# Fitting a helical minibinder to a NusG family protein

The starting design is a 94-residue minibinder that lays its first two helices across a patch made largely of the target's β-strands. The target is a transcription termination/antitermination NusG family protein from Mycoplasmopsis felis, possibly just one domain of it.

Target: MNNFKWYMISTVRGKEKQVLESLNNRIVAENLTHDFDLNAIQDTGAFKMFLKYFLTAKENEKRLNGLDYTTSYINLYPGYIFVKMHMSDPAWFLIRNTQYVTGLVGSSGKGRNLLLLVL

Starting design: MEIIEEIAEKAIQAPINIEDQISDDMSEEEKERKYRLIGKILKLLEKLAKKLYSLYENGDFSEEGVDALVEETYEELEDLLEDFEEEEEEEEEE

The two are predicted to dock like this:
């Protein structure tokens, strides 16, 4: 039976990538990978950021002229990352105590899984 | 509550599925429509989270209050997906 669900992790705005990398490292270091769906996202495992990649008009002109160019991105949902996991007590504690994590959203129950708004 | 987890699952998985459809061989207009839909769904999820927190603060975090909010969210999500499907059908005809 699949018991993995999606949750939102609120973060300090601008720290989303660092949180994602830290969580990926920490779930391995603390032997909690069984609580996470490591195959949920092809590139980033159990964790997800929604990014839009694009070229500015200036960089697109470079590309069209055969010059080196730089790809940009916009985070489509700043201040949050997403995780597919089973919300066990140890996994919850790991996430909540990771630097730059400010909350955990999308789970049920009042105590442990309180919804937090980042304003 | 299991119903909150179900709507969160759908609201997060849908934009992931849409993102998986985006490829380099699509027109820029087609890509932009898909990114716009992803953004709208994520904004709906934020609205849900804010409203759930409001219910909690007001002491109204009851099954009835949550059920109503979740149903409203399902309706909005389905409306967004239907509007998107209609737009794609119009493009395929041309």
């Amino acid at each position: 039976m699949n018991n993995f669900k999606w949750y939102m992790i609120s973060t300090v705005r601008g720290k989303e990538k660092q949180v994602l990398e830290s969580l990926n490292n920490r779930i391995v270091a603390e032997n909690l990978t069984h609580d996470f769906d490591l195959n949920a996202i092809q590139d980033t495992g159990a964790f997800k950021m929604f990014l839009k990649y694009f070229l500015t008009a200036k960089e697109n002109e470079k590309r069209l002229n055969g010059l080196d160019y730089t790809t940009s991105y916009i985070n489509l949902y700043p201040g949050y990352i997403f995780v597919k996991m089973h919300m066990s007590d140890p996994a919850w504690f790991l996430i909540r105590n990771t630097q730059y994590v400010t909350g955990l959203v999308g789970s049920s129950g009042k105590g442990r899984n309180l919804l937090l708004l980042v304003l | 509550m299991e119903i909150i987890e179900e709507i969160a699952e759908k609201a997060i998985q849908a934009p992931i599925n849409i993102e998986d459809q985006i490829s380099d061989d699509m027109s820029e207009e087609e890509k932009e429509r898909k990114y716009r839909l992803i953004g709208k769904i994520l904004k709906l999820l934020e609205k849900l989270a804010k409203k759930l927190y409001s219910l909690y603060e007001n002491g109204d975090f009851s099954e009835e209050g949550v059920d109503a909010l979740v149903e409203e969210t399902y309706e909005e999500l389905e409306d967004l997906l239907e509007d998107f499907e209609e737009e794609e059908e119009e493009e395929e005809e041309e």

From binder helix 1, I12, P15 and I16 cover the target's W6, I41, F50 and F82, while E9 and Q13 hydrogen-bond to W6. From helix 2, L42, L45 and E46 meet the target's M8, F50, Y77 and F82. Binder E19 and E32 form salt bridges with target K48 and K52.

All structures and outcomes here come from computation, not from experiments. Each mutant is built on the best design so far and compared with it.

## The aromatic patch and its rim

The first mutant combines E19D and L52V. Binder E19 pairs with target K48, and L52 rests on target L115. With these edits, the binder is predicted to bind about as well as before. D19 keeps the salt bridge, while V52 only grazes L115 and L117. Contacts gained and lost elsewhere may cancel out, and the starting design stays.

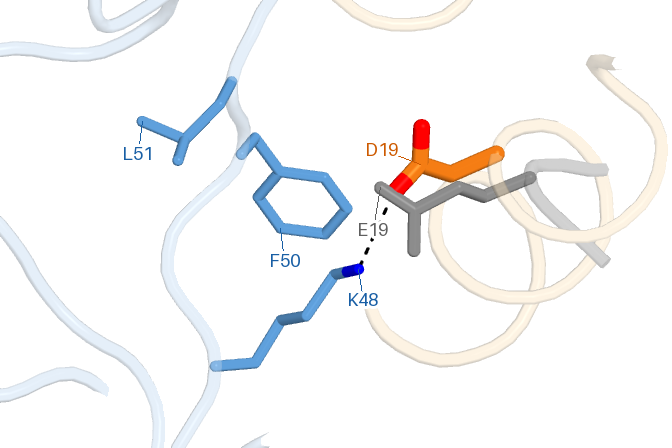
E19D beside target K48, F50 and L51, with the old side chain gray, the new one orange and target residues blue. Here and below, any dashes link polar atoms that lie close in one sampled model; the discussion ignores those that don't recur across predictions.

Next come A8E and L42F. Binder A8 has no steady partner, whereas L42 sits against target F50, Y77 and F82. Predicted binding is reduced, and the mutant has no reliable placement. Phenylalanine may crowd those rings, though the added charge could also be responsible.

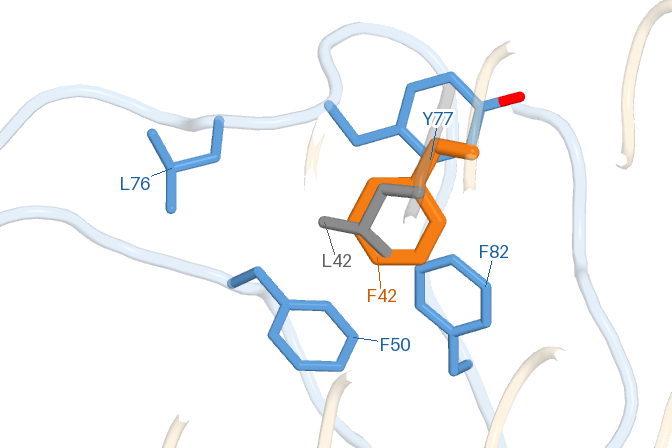
L42F among target F50, L76, Y77 and F82.

E19I and L42I change the K48 partner and the same leucine. This mutant is expected to bind less strongly. I19 cannot form a salt bridge, and I42 keeps F50 and Y77 but misses F82. Binder L45 loses F82 too, and E9 loses its bond to W6. Both the missing charge and isoleucine's different branching could matter.

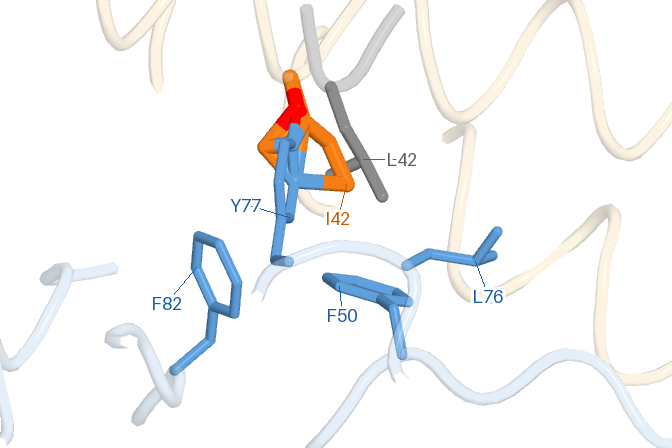
L42I with target F50, L76, Y77 and F82.

E5R and E46I replace a glutamate that brushes target K5 and Y7, and another that packs on target Y77 with a backbone hydrogen bond. Predicted affinity goes down. R5 puts a positive charge beside K5, and I46 packs on M8 and Y77 without the bond. The binder shifts and loses both hydrogen bonds to W6, so repulsion and lost polar contacts are plausible causes.

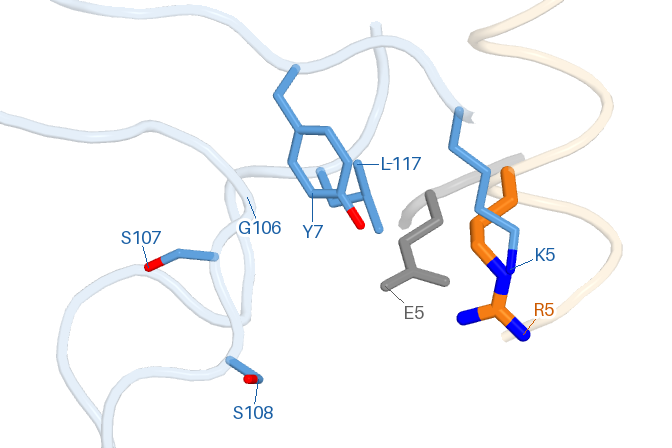
E5R near target K5, Y7, G106 and S108.

I12L and I16E alter two helix 1 residues that share target W6, with I12 also touching F82, and I16 touching I41 and F50. The mutant is predicted to rank far below the best design so far. No dependable pose emerges. Burying glutamate among nonpolar groups is the obvious suspect, although I12L is never tested alone.

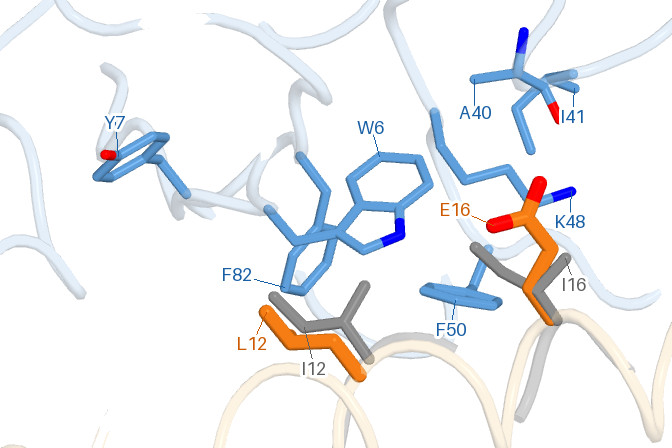
I12L and I16E laid onto the earlier pose, near target W6, I41, F50 and F82.

P15S and L42D both replace residues that lie against target F50. Given these edits, the binder is expected to bind much worse. Its position becomes uncertain, probably because polar side chains, especially a charged aspartate, are costly to bury against aromatic rings.

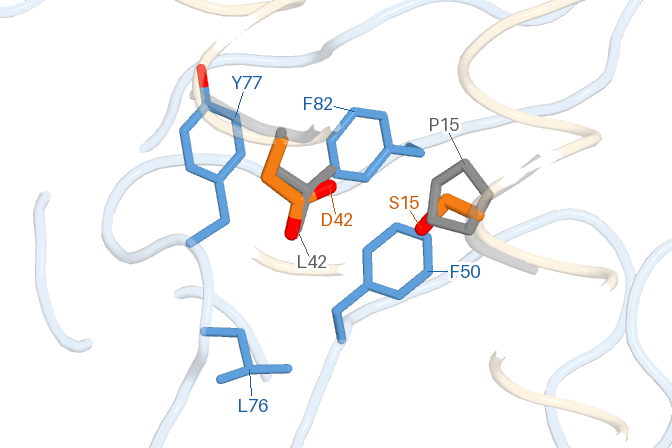
L42D and P15S laid onto the earlier pose, beside target F50, Y77 and F82.

E9K and E19K reverse the charges of the residues that bond to the target's W6 backbone and K48. Modelled binding is greatly reduced, and no convincing complex forms. The lysines would sit near target K5 and K48, which suggests repulsion.

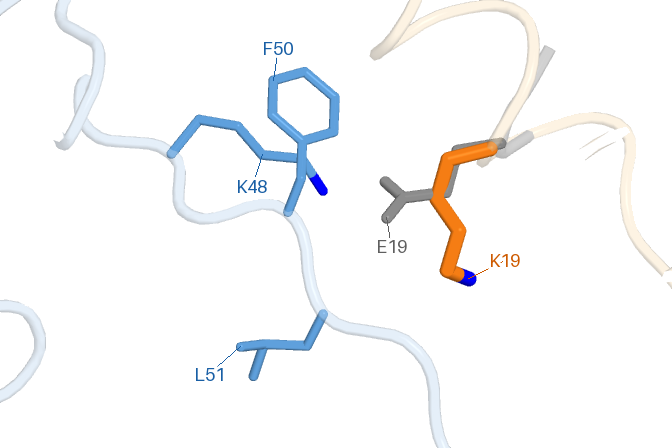
E19K laid onto the earlier pose, near target K48, F50 and L51.

## Helix 1 along W6 and F50

The next mutant carries M1S and E9Q. Binder M1 only skims target G109, and E9 hydrogen-bonds to the W6 backbone. The mutant is predicted to bind more strongly. S1 has no steady contact, but Q9 keeps the bond and packs on K5 and W6. As the pose shifts, binder E19 and I38 reach F50 and L42 reaches L76, while I16 leaves I41. A neutral amide may settle against the strand more easily, though the two edits cannot be separated. Both carry forward.

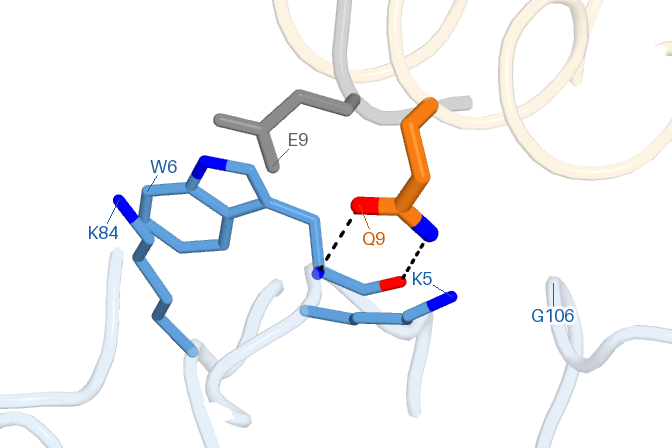
E9Q with target K5, W6, K84 and G106.

P15M and F61Y change a proline on target F50 and a loop residue with no regular partner. The computed affinity drops. M15 still packs on F50, and Y61 finds no steady contact. The binder moves, gaining some contacts but losing the bond from Q13 to W6 and the packing of L45 on M8. The edited residues' own contacts do not explain the drop.

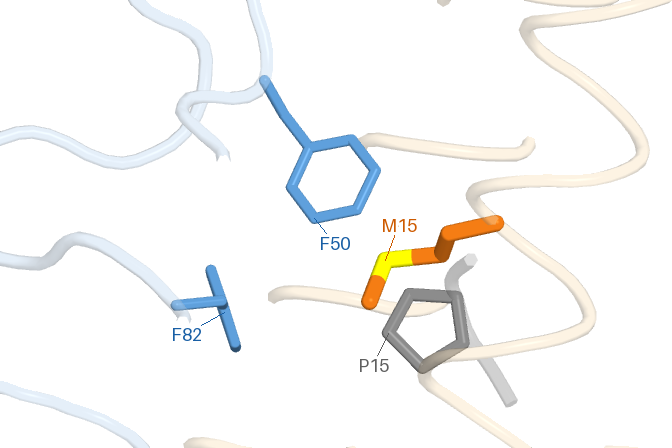
P15M next to target F50 and F82.

## Helix 2 and the K52 edge

Y35D and Y53V remove two binder tyrosines, the first lying on target K52 and L76, the second on V118. This mutant is expected to rank below the best design so far. D35 forms a salt bridge with K52, but binder E32 loses its own as the pose shifts, and V53 hardly reaches the target. The design seems to give up packing merely to swap one ion pair for another.

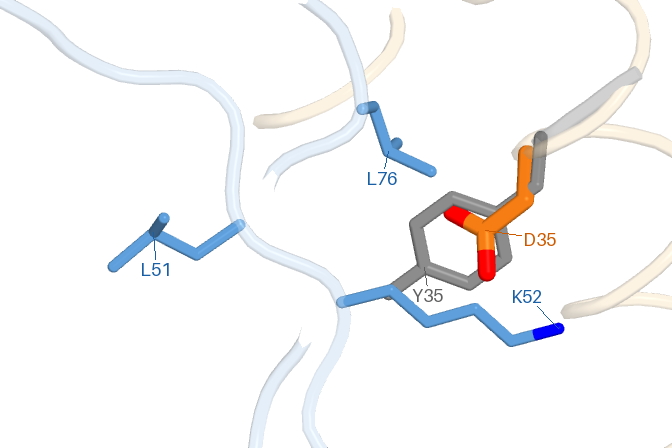
Y35D beside target L51, K52 and L76.

E32L and V66G replace the salt-bridge partner of target K52 and a helix 3 valine that grazes L114. The binder is predicted to bind worse. L32 makes only glancing contact with K52, G66 has no steady partner, and the shifted L45 leaves M8. The lost ion pair may be the cause, or glycine may loosen the helix.

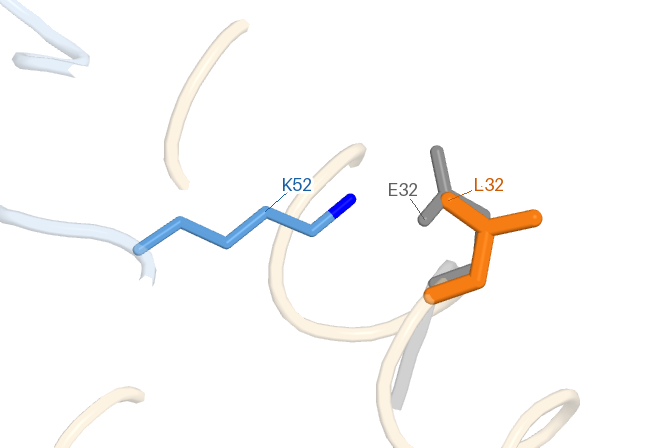
E32L near target K52.

## The aromatic face and its flanks

I12K and L42S act on the residues covering target W6 and F82 from helix 1, and F50, L76, Y77 and F82 from helix 2. Predicted binding falls sharply, with no trustworthy pose. A charge and a small hydroxyl are presumably poor substitutes for nonpolar cover on these rings.

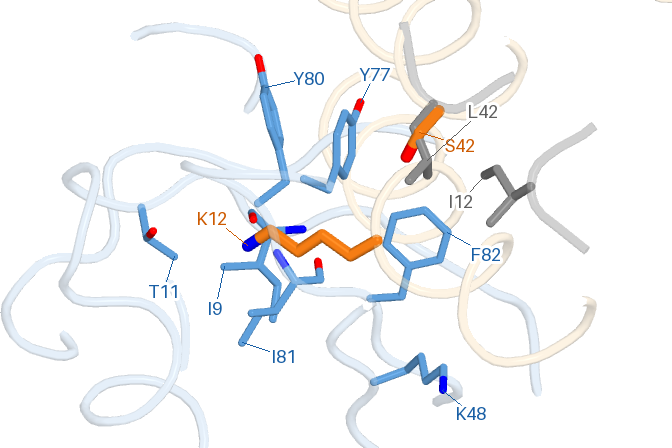
L42S and I12K laid onto the earlier pose, with target K48, Y77, Y80 and F82.

Q9F and Y53F replace the glutamine on target K5 and W6 and the binder tyrosine on V118. The mutant is expected to bind far less strongly. Neither phenylalanine holds a steady contact, and the binder shifts, losing some packing on F50 and M8. Each edit removes a hydrogen-bonding group, and the lost link to the W6 backbone is a likely contributor.

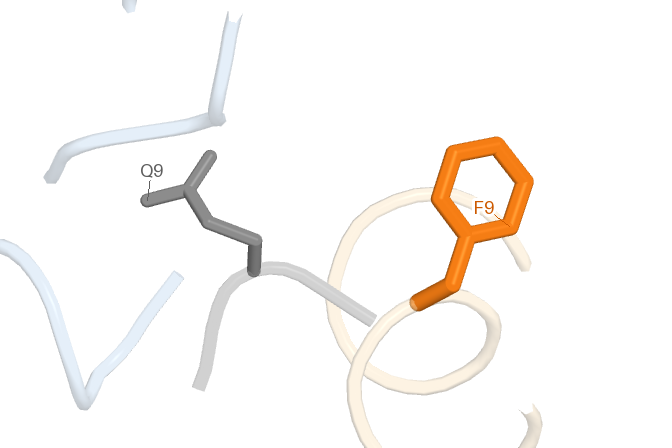
Q9F with the old binder laid onto the new pose, where no target residue is close enough to draw.

A8Y and F61Y put tyrosines at two binder positions without steady target contacts. Predicted affinity goes up. Y8 hydrogen-bonds to the backbone of target V105 and packs on V105, G106 and L114. Y61 meets L115, and binder P15 gains F82. The rings appear to extend the interface onto unused surface. F61Y also featured in a mutant that fared worse, so its value may depend on its companion. Both edits carry forward.

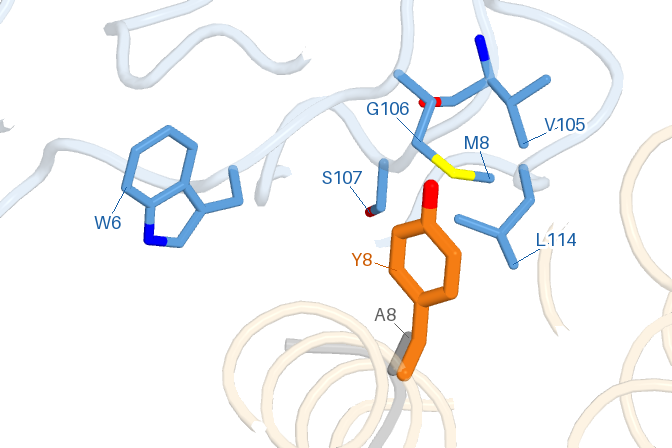
A8Y near target M8, V105, G106 and L114.

P15M returns, now with I16L. Both old residues touch target F50 and F82, and I16 also touches W6. This mutant is predicted to rank above the best design so far. M15 packs on F50, and L16 on W6, K48 and F50. In the shifted pose, binder E5 hydrogen-bonds to Y7 and binder Y35 to the backbone of target Y53. Y8 gains M8 but loses G106 and its bond to V105, and Q13 lets go of W6. Since P15M fared worse earlier, it may need L16 or Y8 nearby. Both edits are kept.

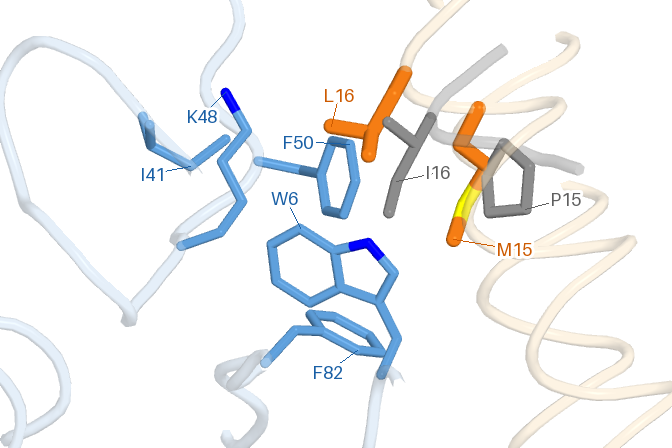
I16L and P15M with target W6, K48, F50 and F82.

Y35H and L81Y change the tyrosine that packs on target K52 and L76 and bonds to the Y53 backbone, plus a helix 3 leucine with no steady target contact. The binder is expected to bind much worse. H35 only brushes K52, L76 and Y77, and Y81 gains no partner. Binder E5, Y8 and K43 also lose contacts. Histidine may be too short to do the tyrosine's job, though Y81 could disturb the binder's own fold.

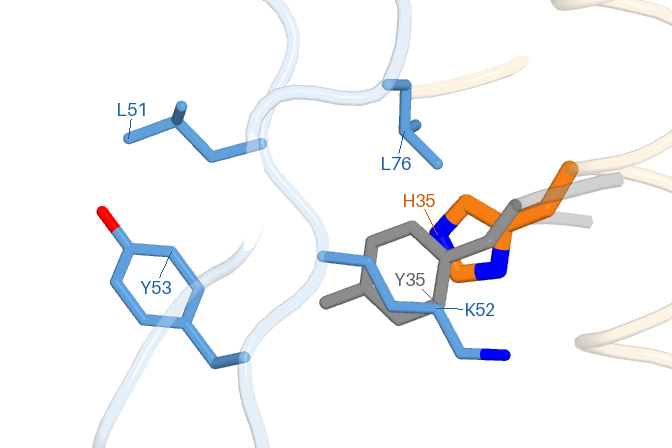
Y35H beside target L51, K52, Y53 and L76.

## The whole interface

The best design overall carries M1S, A8Y, E9Q, P15M, I16L and F61Y. It is predicted to bind far better than the start, with a confidently modelled interface.

Final design: SEIIEEIYQKAIQAMLNIEDQISDDMSEEEKERKYRLIGKILKLLEKLAKKLYSLYENGDYSEEGVDALVEETYEELEDLLEDFEEEEEEEEEE

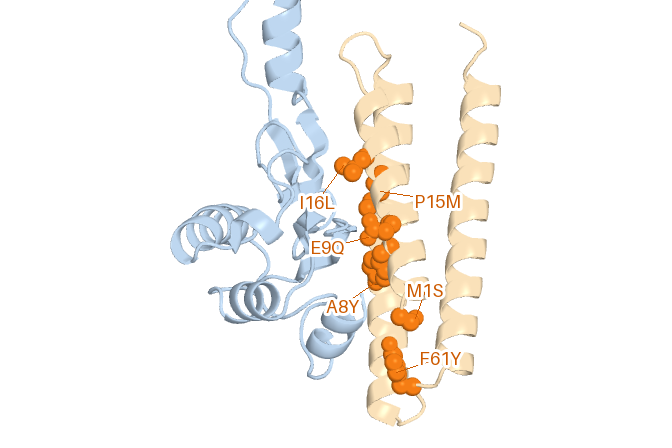
The final complex, with the target pale blue, the binder pale orange and side chains that differ from the start as orange spheres.

Because every mutant pairs two edits, the preferences at single positions are inferences. The predictions favor nonpolar cover over the target's W6, F50, Y77 and F82, supplied by binder I12, M15, L16, I38 and L42, with L45 on neighboring M8. Leucine looks best at 42, since mutants with phenylalanine, isoleucine, aspartate or serine there all fare worse.

Around that core, they favor glutamine at binder position 9 for the W6 backbone, tyrosine at 8 for M8 and V105, and tyrosine at 35 for K52, L76 and the target's Y53 backbone. Acidic residues at binder positions 5, 19 and 32 suit target K5, K48 and K52, with aspartate apparently tolerated at 19. Binder E46 supplies hydrogen bonds to Y77 and Y80.

The changes to avoid, on these predictions, are charged or small polar groups in the aromatic patch, positive charges facing the target's lysines, and edits that strip packing or hydrogen bonds from binder positions 9 and 35.